The target was 1-acyl-sn-glycerol-3-phosphate acyltransferase from Bacillota.

Target sequence: MLYKVIRQLFAWIFQIFYRWDVQGRENLPDEGAFLLCANHISWWDPPLMGAVTSRTVRFMAKEELFKIPVFGKILPKVNAFPVKRDSADRRAIKTALDTLKSGGVVGIFPEGTRSKTDDLLPPQAGVGLIAVKSEAPVVPAAIVGPYKLFRPIQVRIGKPMTFPQHYGTRVKAEHLEDTAQKIMEEIGRLRKV

Starting minibinder, 63 residues: MSEEEENTILVLLLIQVIKIDFYKEMIDDVREAGGGGEELIRIIRAFKSMMESTRDALMRLVQ

Backbone model:
Amino acid sequence: MLYKVIRQLFAWIFQIFYRWDVQGRENLPDEGAFLLCANHISWWDPPLMGAVTSRTVRFMAKEELFKIPVFGKILPKVNAFPVKRDSADRRAIKTALDTLKSGGVVGIFPEGTRSKTDDLLPPQAGVGLIAVKSEAPVVPAAIVGPYKLFRPIQVRIGKPMTFPQHYGTRVKAEHLEDTAQKIMEEIGRLRKV
Amino acid sequence: MSEEEENTILVLLLIQVIKIDFYKEMIDDVREAGGGGEELIRIIRAFKSMMESTRDALMRLVQ
């Protein structure tokens, strides 16, 4: 219930104050699991990406945000889940995979994730691991800013991507890096159009 | 406090945070427009300060 209220609040804000221009909304699946991946330019980005879809999106959010007083109270109630700075957080990855296995939607901002684990994937490989292990489609999105009052913010949602060449096989770091890079390249392409 | 009452206060808090951010952006816009906006900036800051006080009061209710 709180999620829908907050989503509607932000939808009104983006319509009225940021004149949002959303293209490709038809590319968002109506049902089934998917991973929503967007570039990250502002704290407005999670609420923007949540507002563009009727699907409930569980965002992976930096652990530090849960320590900010207002956000620390709100983020858990909108089903966001914390991730440690270095993305060595197996718990956060498991939460994302479990959400996708249950047919839910996970939101990730790949640029903001950094891994420092000695025996785990590079920072961007976390999104690659989730995409490959879940086998869920990845919906890329570009947020074209900046956020300025009464100036349009643009969102360009691309077609779902799949990586069947990597599904069902043993996980290799190069395949996860390839997956993550292809996602980032598509977000980059969407930013230009 | 009930969950519904807490959620209402959290929405009001979020609205205050958003309004504070808008006023900060307005101050930046007046500065970028160039000279002579000092009195307008003072007025905008006074409103922003009132919103910050309201945010702090609401935050105490959910502590």

All structures and changes in binding described here were predicted by computation, and none was measured.

The first step was N7S, in the binder's first helix, where Asn7 lay against the target's Leu2 and hydrogen-bonded to its Lys77. Predicted affinity decreased sharply. The variant could not be placed reliably on the target and was dropped. Serine may be too short to reach these partners.

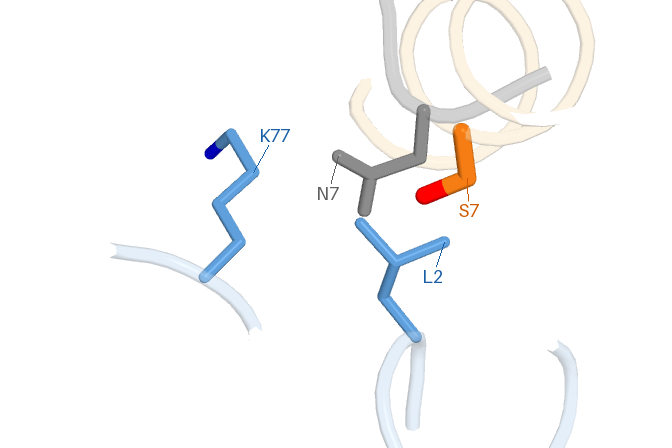
N7S beside target Leu2 and Lys77, with the old side chain in gray, the new one in orange and target residues in blue. These views use one predicted model apiece and draw its polar contacts as dashes; only those that persist from model to model count as bonds in the text.

E3Q changed the binder's Glu3, near the start of the same helix, which only grazed target Lys77. Predicted binding was essentially unchanged, so the starting sequence remained the best design so far. Gln3 grazed the same lysine, suggesting that the charge here mattered little.

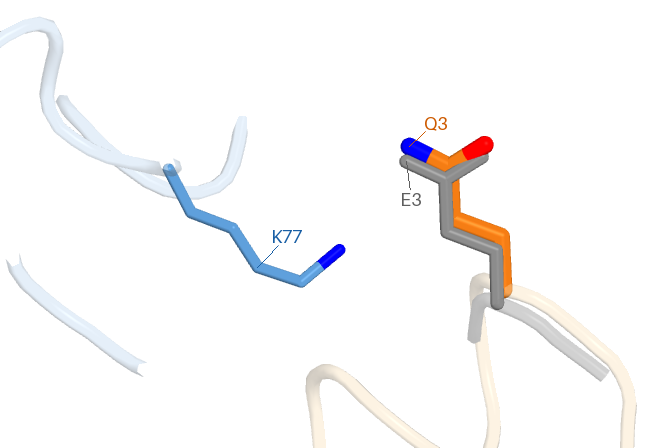
E3Q with target Lys77.

F22R replaced the binder's Phe22, a first-helix residue nestled among target Phe17, Tyr18, Trp44 and Leu149. The predicted effect was strongly negative, and no dependable binding mode emerged. Burying a charge among these largely nonpolar side chains was probably costly.

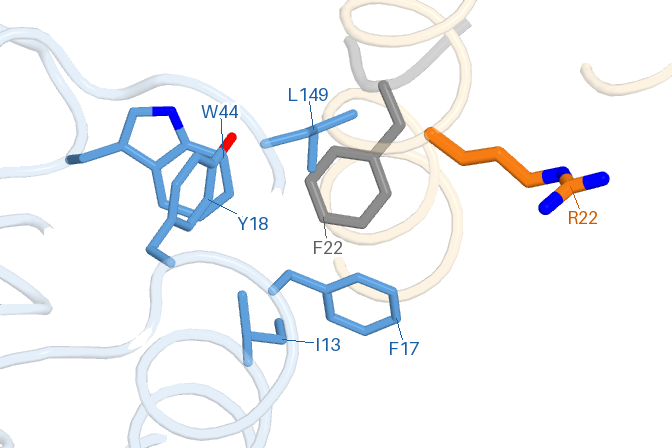
F22R overlaid on the earlier design's pose, with target Ile13, Phe17, Tyr18, Trp44 and Leu149.

One turn back, I18L altered the binder's Ile18, which touched target Phe10, Ile13 and Trp44. This variant was predicted to bind far worse, and its position on the target was uncertain. Since leucine matches isoleucine in size and is similarly hydrophobic, the branching of the side chain likely mattered.

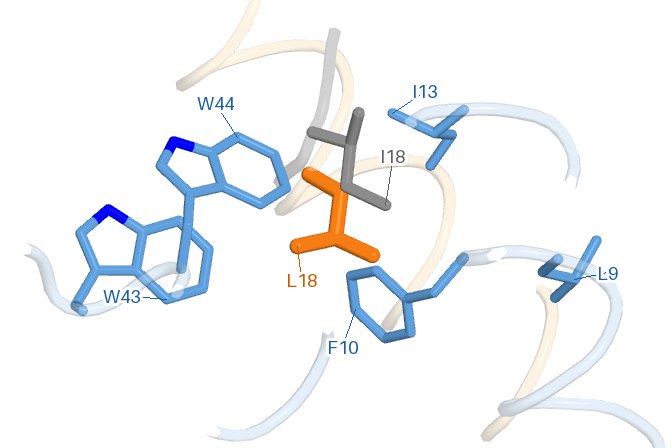
I18L among target Leu9, Phe10, Ile13, Trp43 and Trp44.

L13G removed the side chain of the binder's Leu13, which reached from the first helix to target Val70. The substitution was computed to be highly unfavorable, leaving no trustworthy pose. Glycine offers little packing surface and may also have loosened the helix.

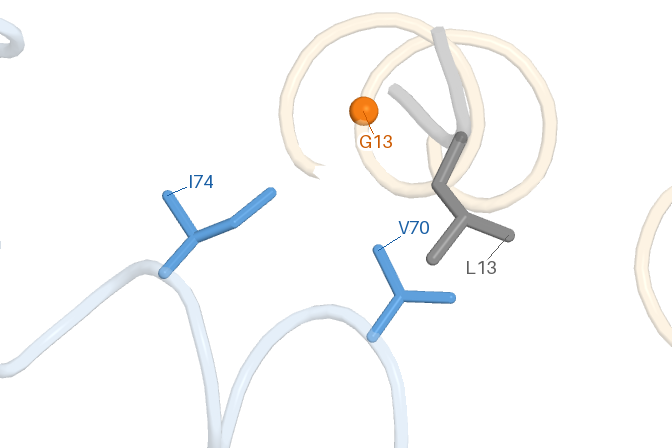
L13G overlaid on the earlier design's pose, with target Val70 and Ile74.

In the binder's second helix, M59V replaced a methionine that rested on target Pro69, Val70 and Lys73. It was predicted to destabilize the complex, and the starting design still stood. The variant had no well-defined placement, perhaps because valine lacks methionine's reach and is less suited to a helix.

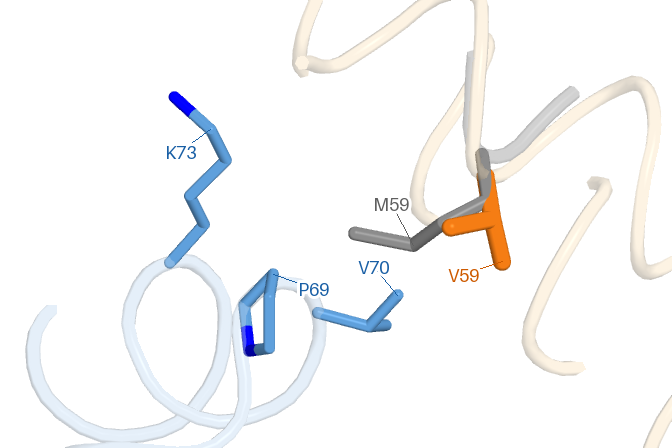
M59V beside target Pro69, Val70 and Lys73.

L13A shortened the binder's Leu13, the residue lying against target Val70. Predicted affinity increased greatly, making this the best design so far. Ala13 still touched Val70. Elsewhere, binder Asp21 gained a hydrogen bond to target Trp43 and contact with Trp44, while binder Leu14 lost contact with target Leu9. A methyl group may have let the helix settle better than leucine allowed, while supplying the packing and helical preference that glycine lacked.

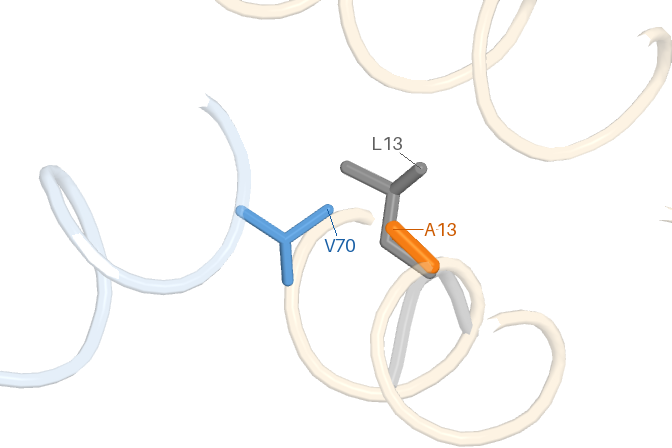
L13A with target Val70.

With Ala13 carried forward, F22Y added a hydroxyl to the binder ring that contacted target Phe17, Tyr18, Trp44 and Leu149. The variant was predicted to bind much worse and found no convincing pose. The pocket may have had neither room nor a hydrogen-bonding partner for the hydroxyl.

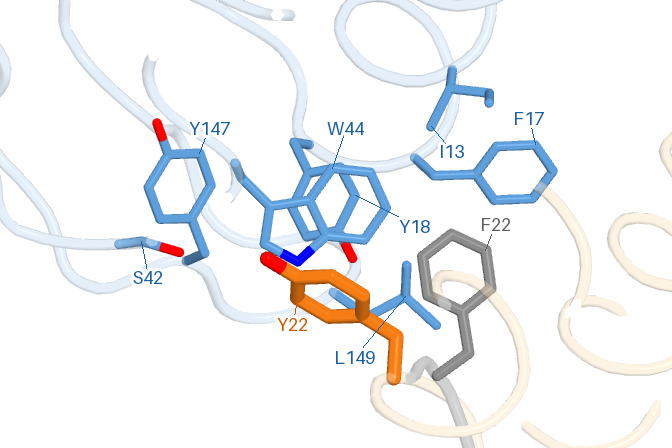
F22Y with nearby target residues, including Phe17, Tyr18, Ser42, Trp44, Tyr147 and Leu149.

D21L replaced the binder's Asp21, a first-helix residue that now touched and hydrogen-bonded to target Trp43 and Trp44. The predicted effect was large and negative, with no reliable arrangement of the complex. Tryptophan is mostly hydrophobic, but its ring NH donates hydrogen bonds, and leucine's inability to accept them was a plausible cause.

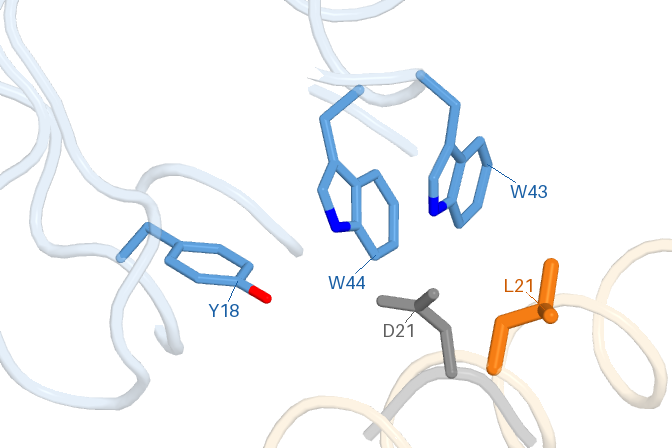
D21L beside target Tyr18, Trp43 and Trp44.

L10E put an acid in place of the binder's Leu10, which lay in the first helix against target Lys73, Ile74 and Lys77. Predicted affinity decreased steeply, and the binder's placement became uncertain. Despite the nearby positive charges, this site probably needed a nonpolar partner for the isoleucine and the lysines' hydrocarbon stems.

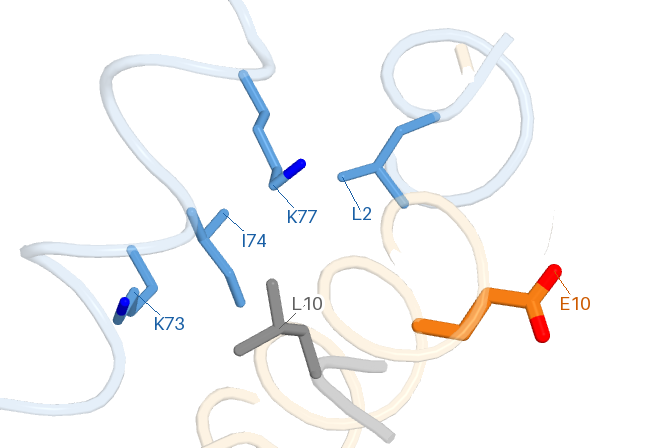
L10E overlaid on the earlier design's pose, with target Leu2, Lys73, Ile74 and Lys77.

F22I exchanged the binder's ring between target Phe17, Tyr18, Trp44 and Leu149 for a branched aliphatic group. The predicted effect was about neutral, and Phe22 was retained. Ile22 touched only Phe17 and Leu149. Binder Ile18 gained contact with target Leu9 and binder Glu25 a hydrogen bond to target Tyr18, while binder Asp21 lost its bond to target Trp43. These gains and losses may have balanced.

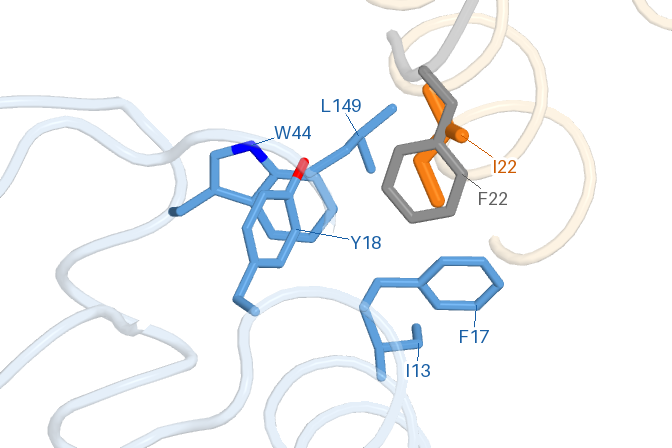
F22I among target Ile13, Phe17, Tyr18, Trp44 and Leu149.

E25Q neutralized the binder's Glu25, a first-helix residue that leaned on target Lys148 and Leu149 and hydrogen-bonded to the latter's backbone. It was predicted to stabilize the complex and joined L13A in the best design so far. Gln25 kept the Leu149 interactions, left Lys148 and hydrogen-bonded to target Tyr18. Binder Met26 now touched Leu149, and binder Glu32 formed a salt bridge with Lys148. An amide, able both to donate and to accept hydrogen bonds, may have suited this pocket edge better than a charge.

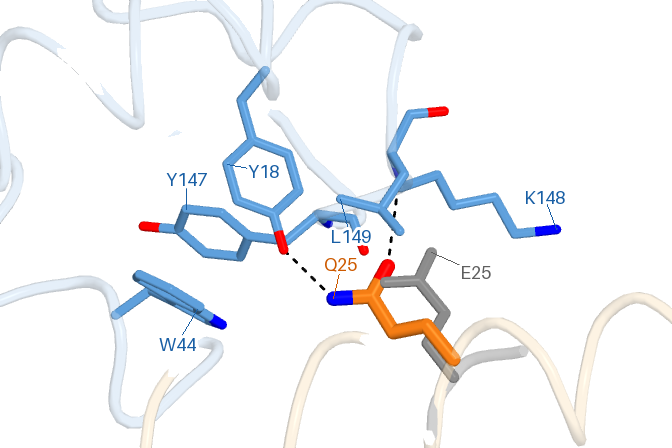
E25Q with target Tyr18, Trp44, Tyr147, Lys148 and Leu149.

Early in the first helix, E6R reversed the charge of binder Glu6, which formed a salt bridge with target Lys77. Predicted affinity hardly moved, and the substitution was not kept. Arg6 had no persistent target partner, and the backbone of binder Val62 lost its hydrogen bond to target Lys73. Both interactions apparently contributed little.

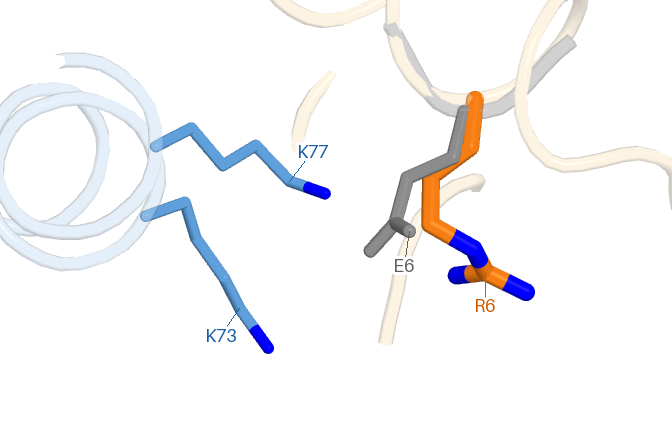
E6R beside target Lys73 and Lys77.

N7D introduced a charge at binder Asn7, which touched target Leu2 and hydrogen-bonded to Lys77. The variant was predicted to bind about equally well, so Asn7 stayed. Asp7 still touched Leu2 and made a salt bridge with Lys77. Together with the serine result, this suggested that reach and shape mattered more than charge.

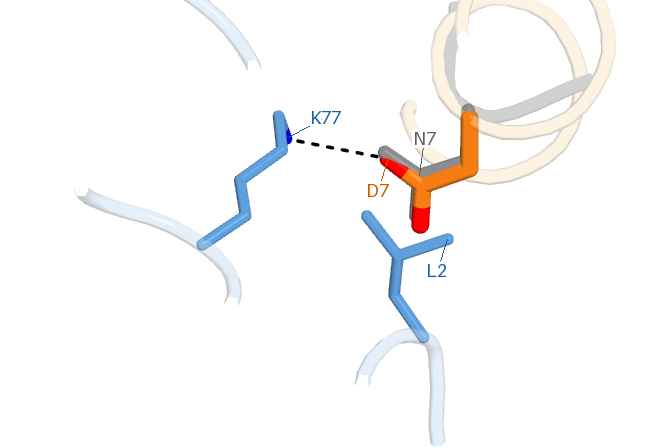
N7D beside target Leu2 and Lys77.

M59F placed a ring at binder Met59, which at this stage contacted target Val70 and Lys73. The step was computed to be roughly neutral and was not carried forward. Phe59 touched both residues as well as target Pro69. This patch seemed to accept either large hydrophobic side chain, whereas valine had probably fallen short.

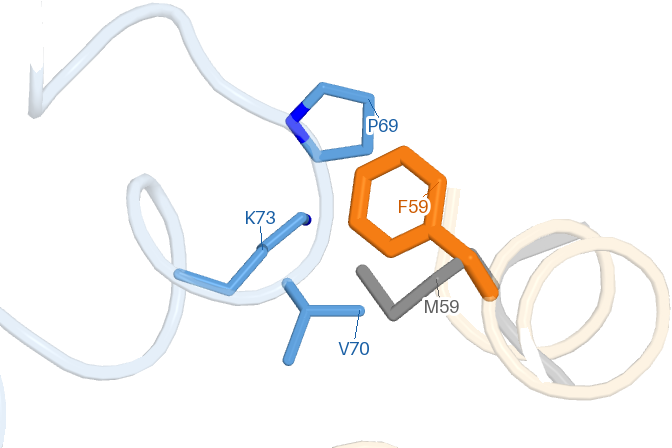
M59F with target Pro69, Val70 and Lys73.

K24D reversed the charge of binder Lys24, a first-helix residue without lasting contact with the target. The predicted effect was positive, and the variant became the best design so far. Asp24 also made no lasting contact, and binder Met26 ceased to touch target Leu149. The contacts did not explain the gain.

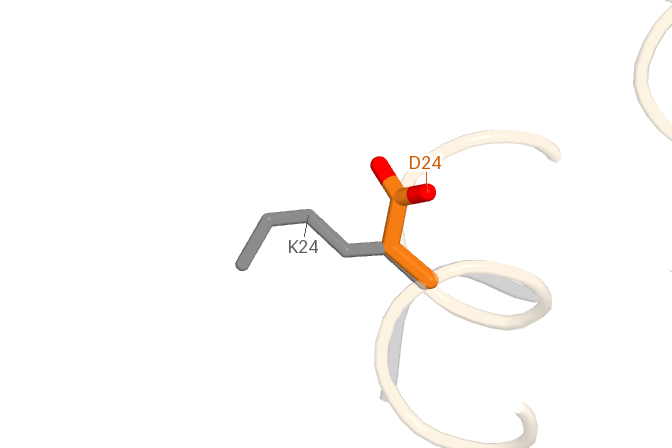
K24D, with no target residue near enough to be drawn.

F22M put a flexible chain in place of the binder ring that met target Phe17, Tyr18, Trp44 and Leu149. Predicted binding stayed about level, and Phe22 was kept. Met22 reached the same partners. Binder Val17 gained contact with target Phe71, and binder Met26 with Leu149. Binder Gln25 shifted its packing from Leu149 to Tyr18, and binder Asp21 lost its hydrogen bond to target Trp43. Methionine likely adapted to the pocket well enough to stand in for the ring.

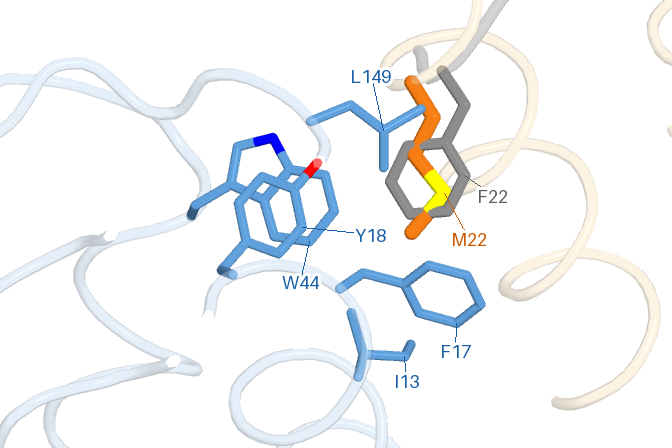
F22M among target Ile13, Phe17, Tyr18, Trp44 and Leu149.

F22S substituted a small polar residue for binder Phe22, in its site among target Phe17, Tyr18, Trp44 and Leu149. It was predicted to destabilize the complex severely and was discarded. No credible pose resulted, presumably because serine left the hydrophobic pocket unfilled.

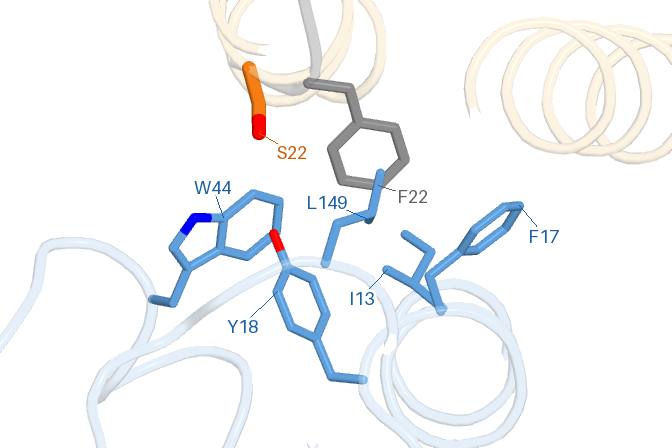
F22S among target Ile13, Phe17, Tyr18, Trp44 and Leu149.

The best design overall carried L13A, K24D and E25Q. It was predicted to bind far better than the start, and its interface was modelled with confidence.

Final sequence: MSEEEENTILVLALIQVIKIDFYDQMIDDVREAGGGGEELIRIIRAFKSMMESTRDALMRLVQ

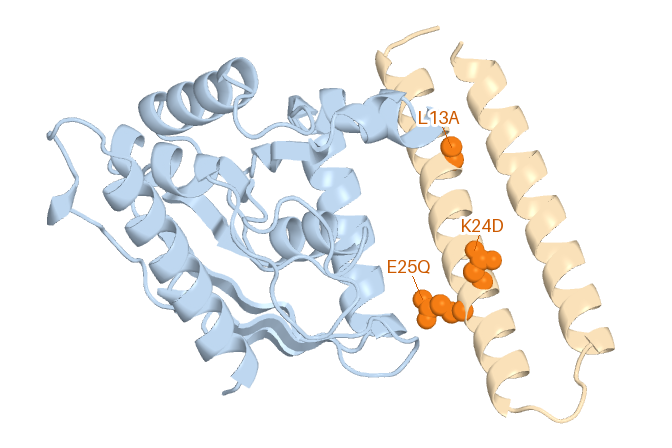
The whole final complex, with the target in pale blue, the binder in pale orange and the side chains changed by L13A, K24D and E25Q as orange spheres.

Against this target, the predictions favored a helix with a closely fitted hydrophobic face. Binder Leu10 covered target Ile74 and the neighboring lysines, Ile18 met target Phe10, Ile13 and Trp44, and Phe22 filled the pocket formed by target Phe17, Tyr18, Trp44 and Leu149. Binder position 22 needed nonpolar bulk but not necessarily a ring, since isoleucine and methionine were tolerated. Position 13, facing target Val70, did best with alanine. Binder Leu14, Ile15 and Val17 completed this face but were not varied. On the second helix, position 59 suited methionine or phenylalanine.

Around that core, the predictions favored particular polar groups on the binder: asparagine or aspartate at 7 for target Lys77, aspartate at 21 for target Trp43 and Trp44, and glutamine at 25 for target Tyr18 and the Leu149 backbone. Aspartate was preferred to lysine at 24 for reasons that remained unclear. Binder Asp29 and Glu32 paired with target Lys148, though their contribution was untested, and the charge changes tried at 3 and 6 made little difference. The predictions argued against arginine, tyrosine or serine at 22, glutamate at 10, leucine at 18 or 21, and cutting side chains down to serine at 7, glycine at 13 or valine at 59.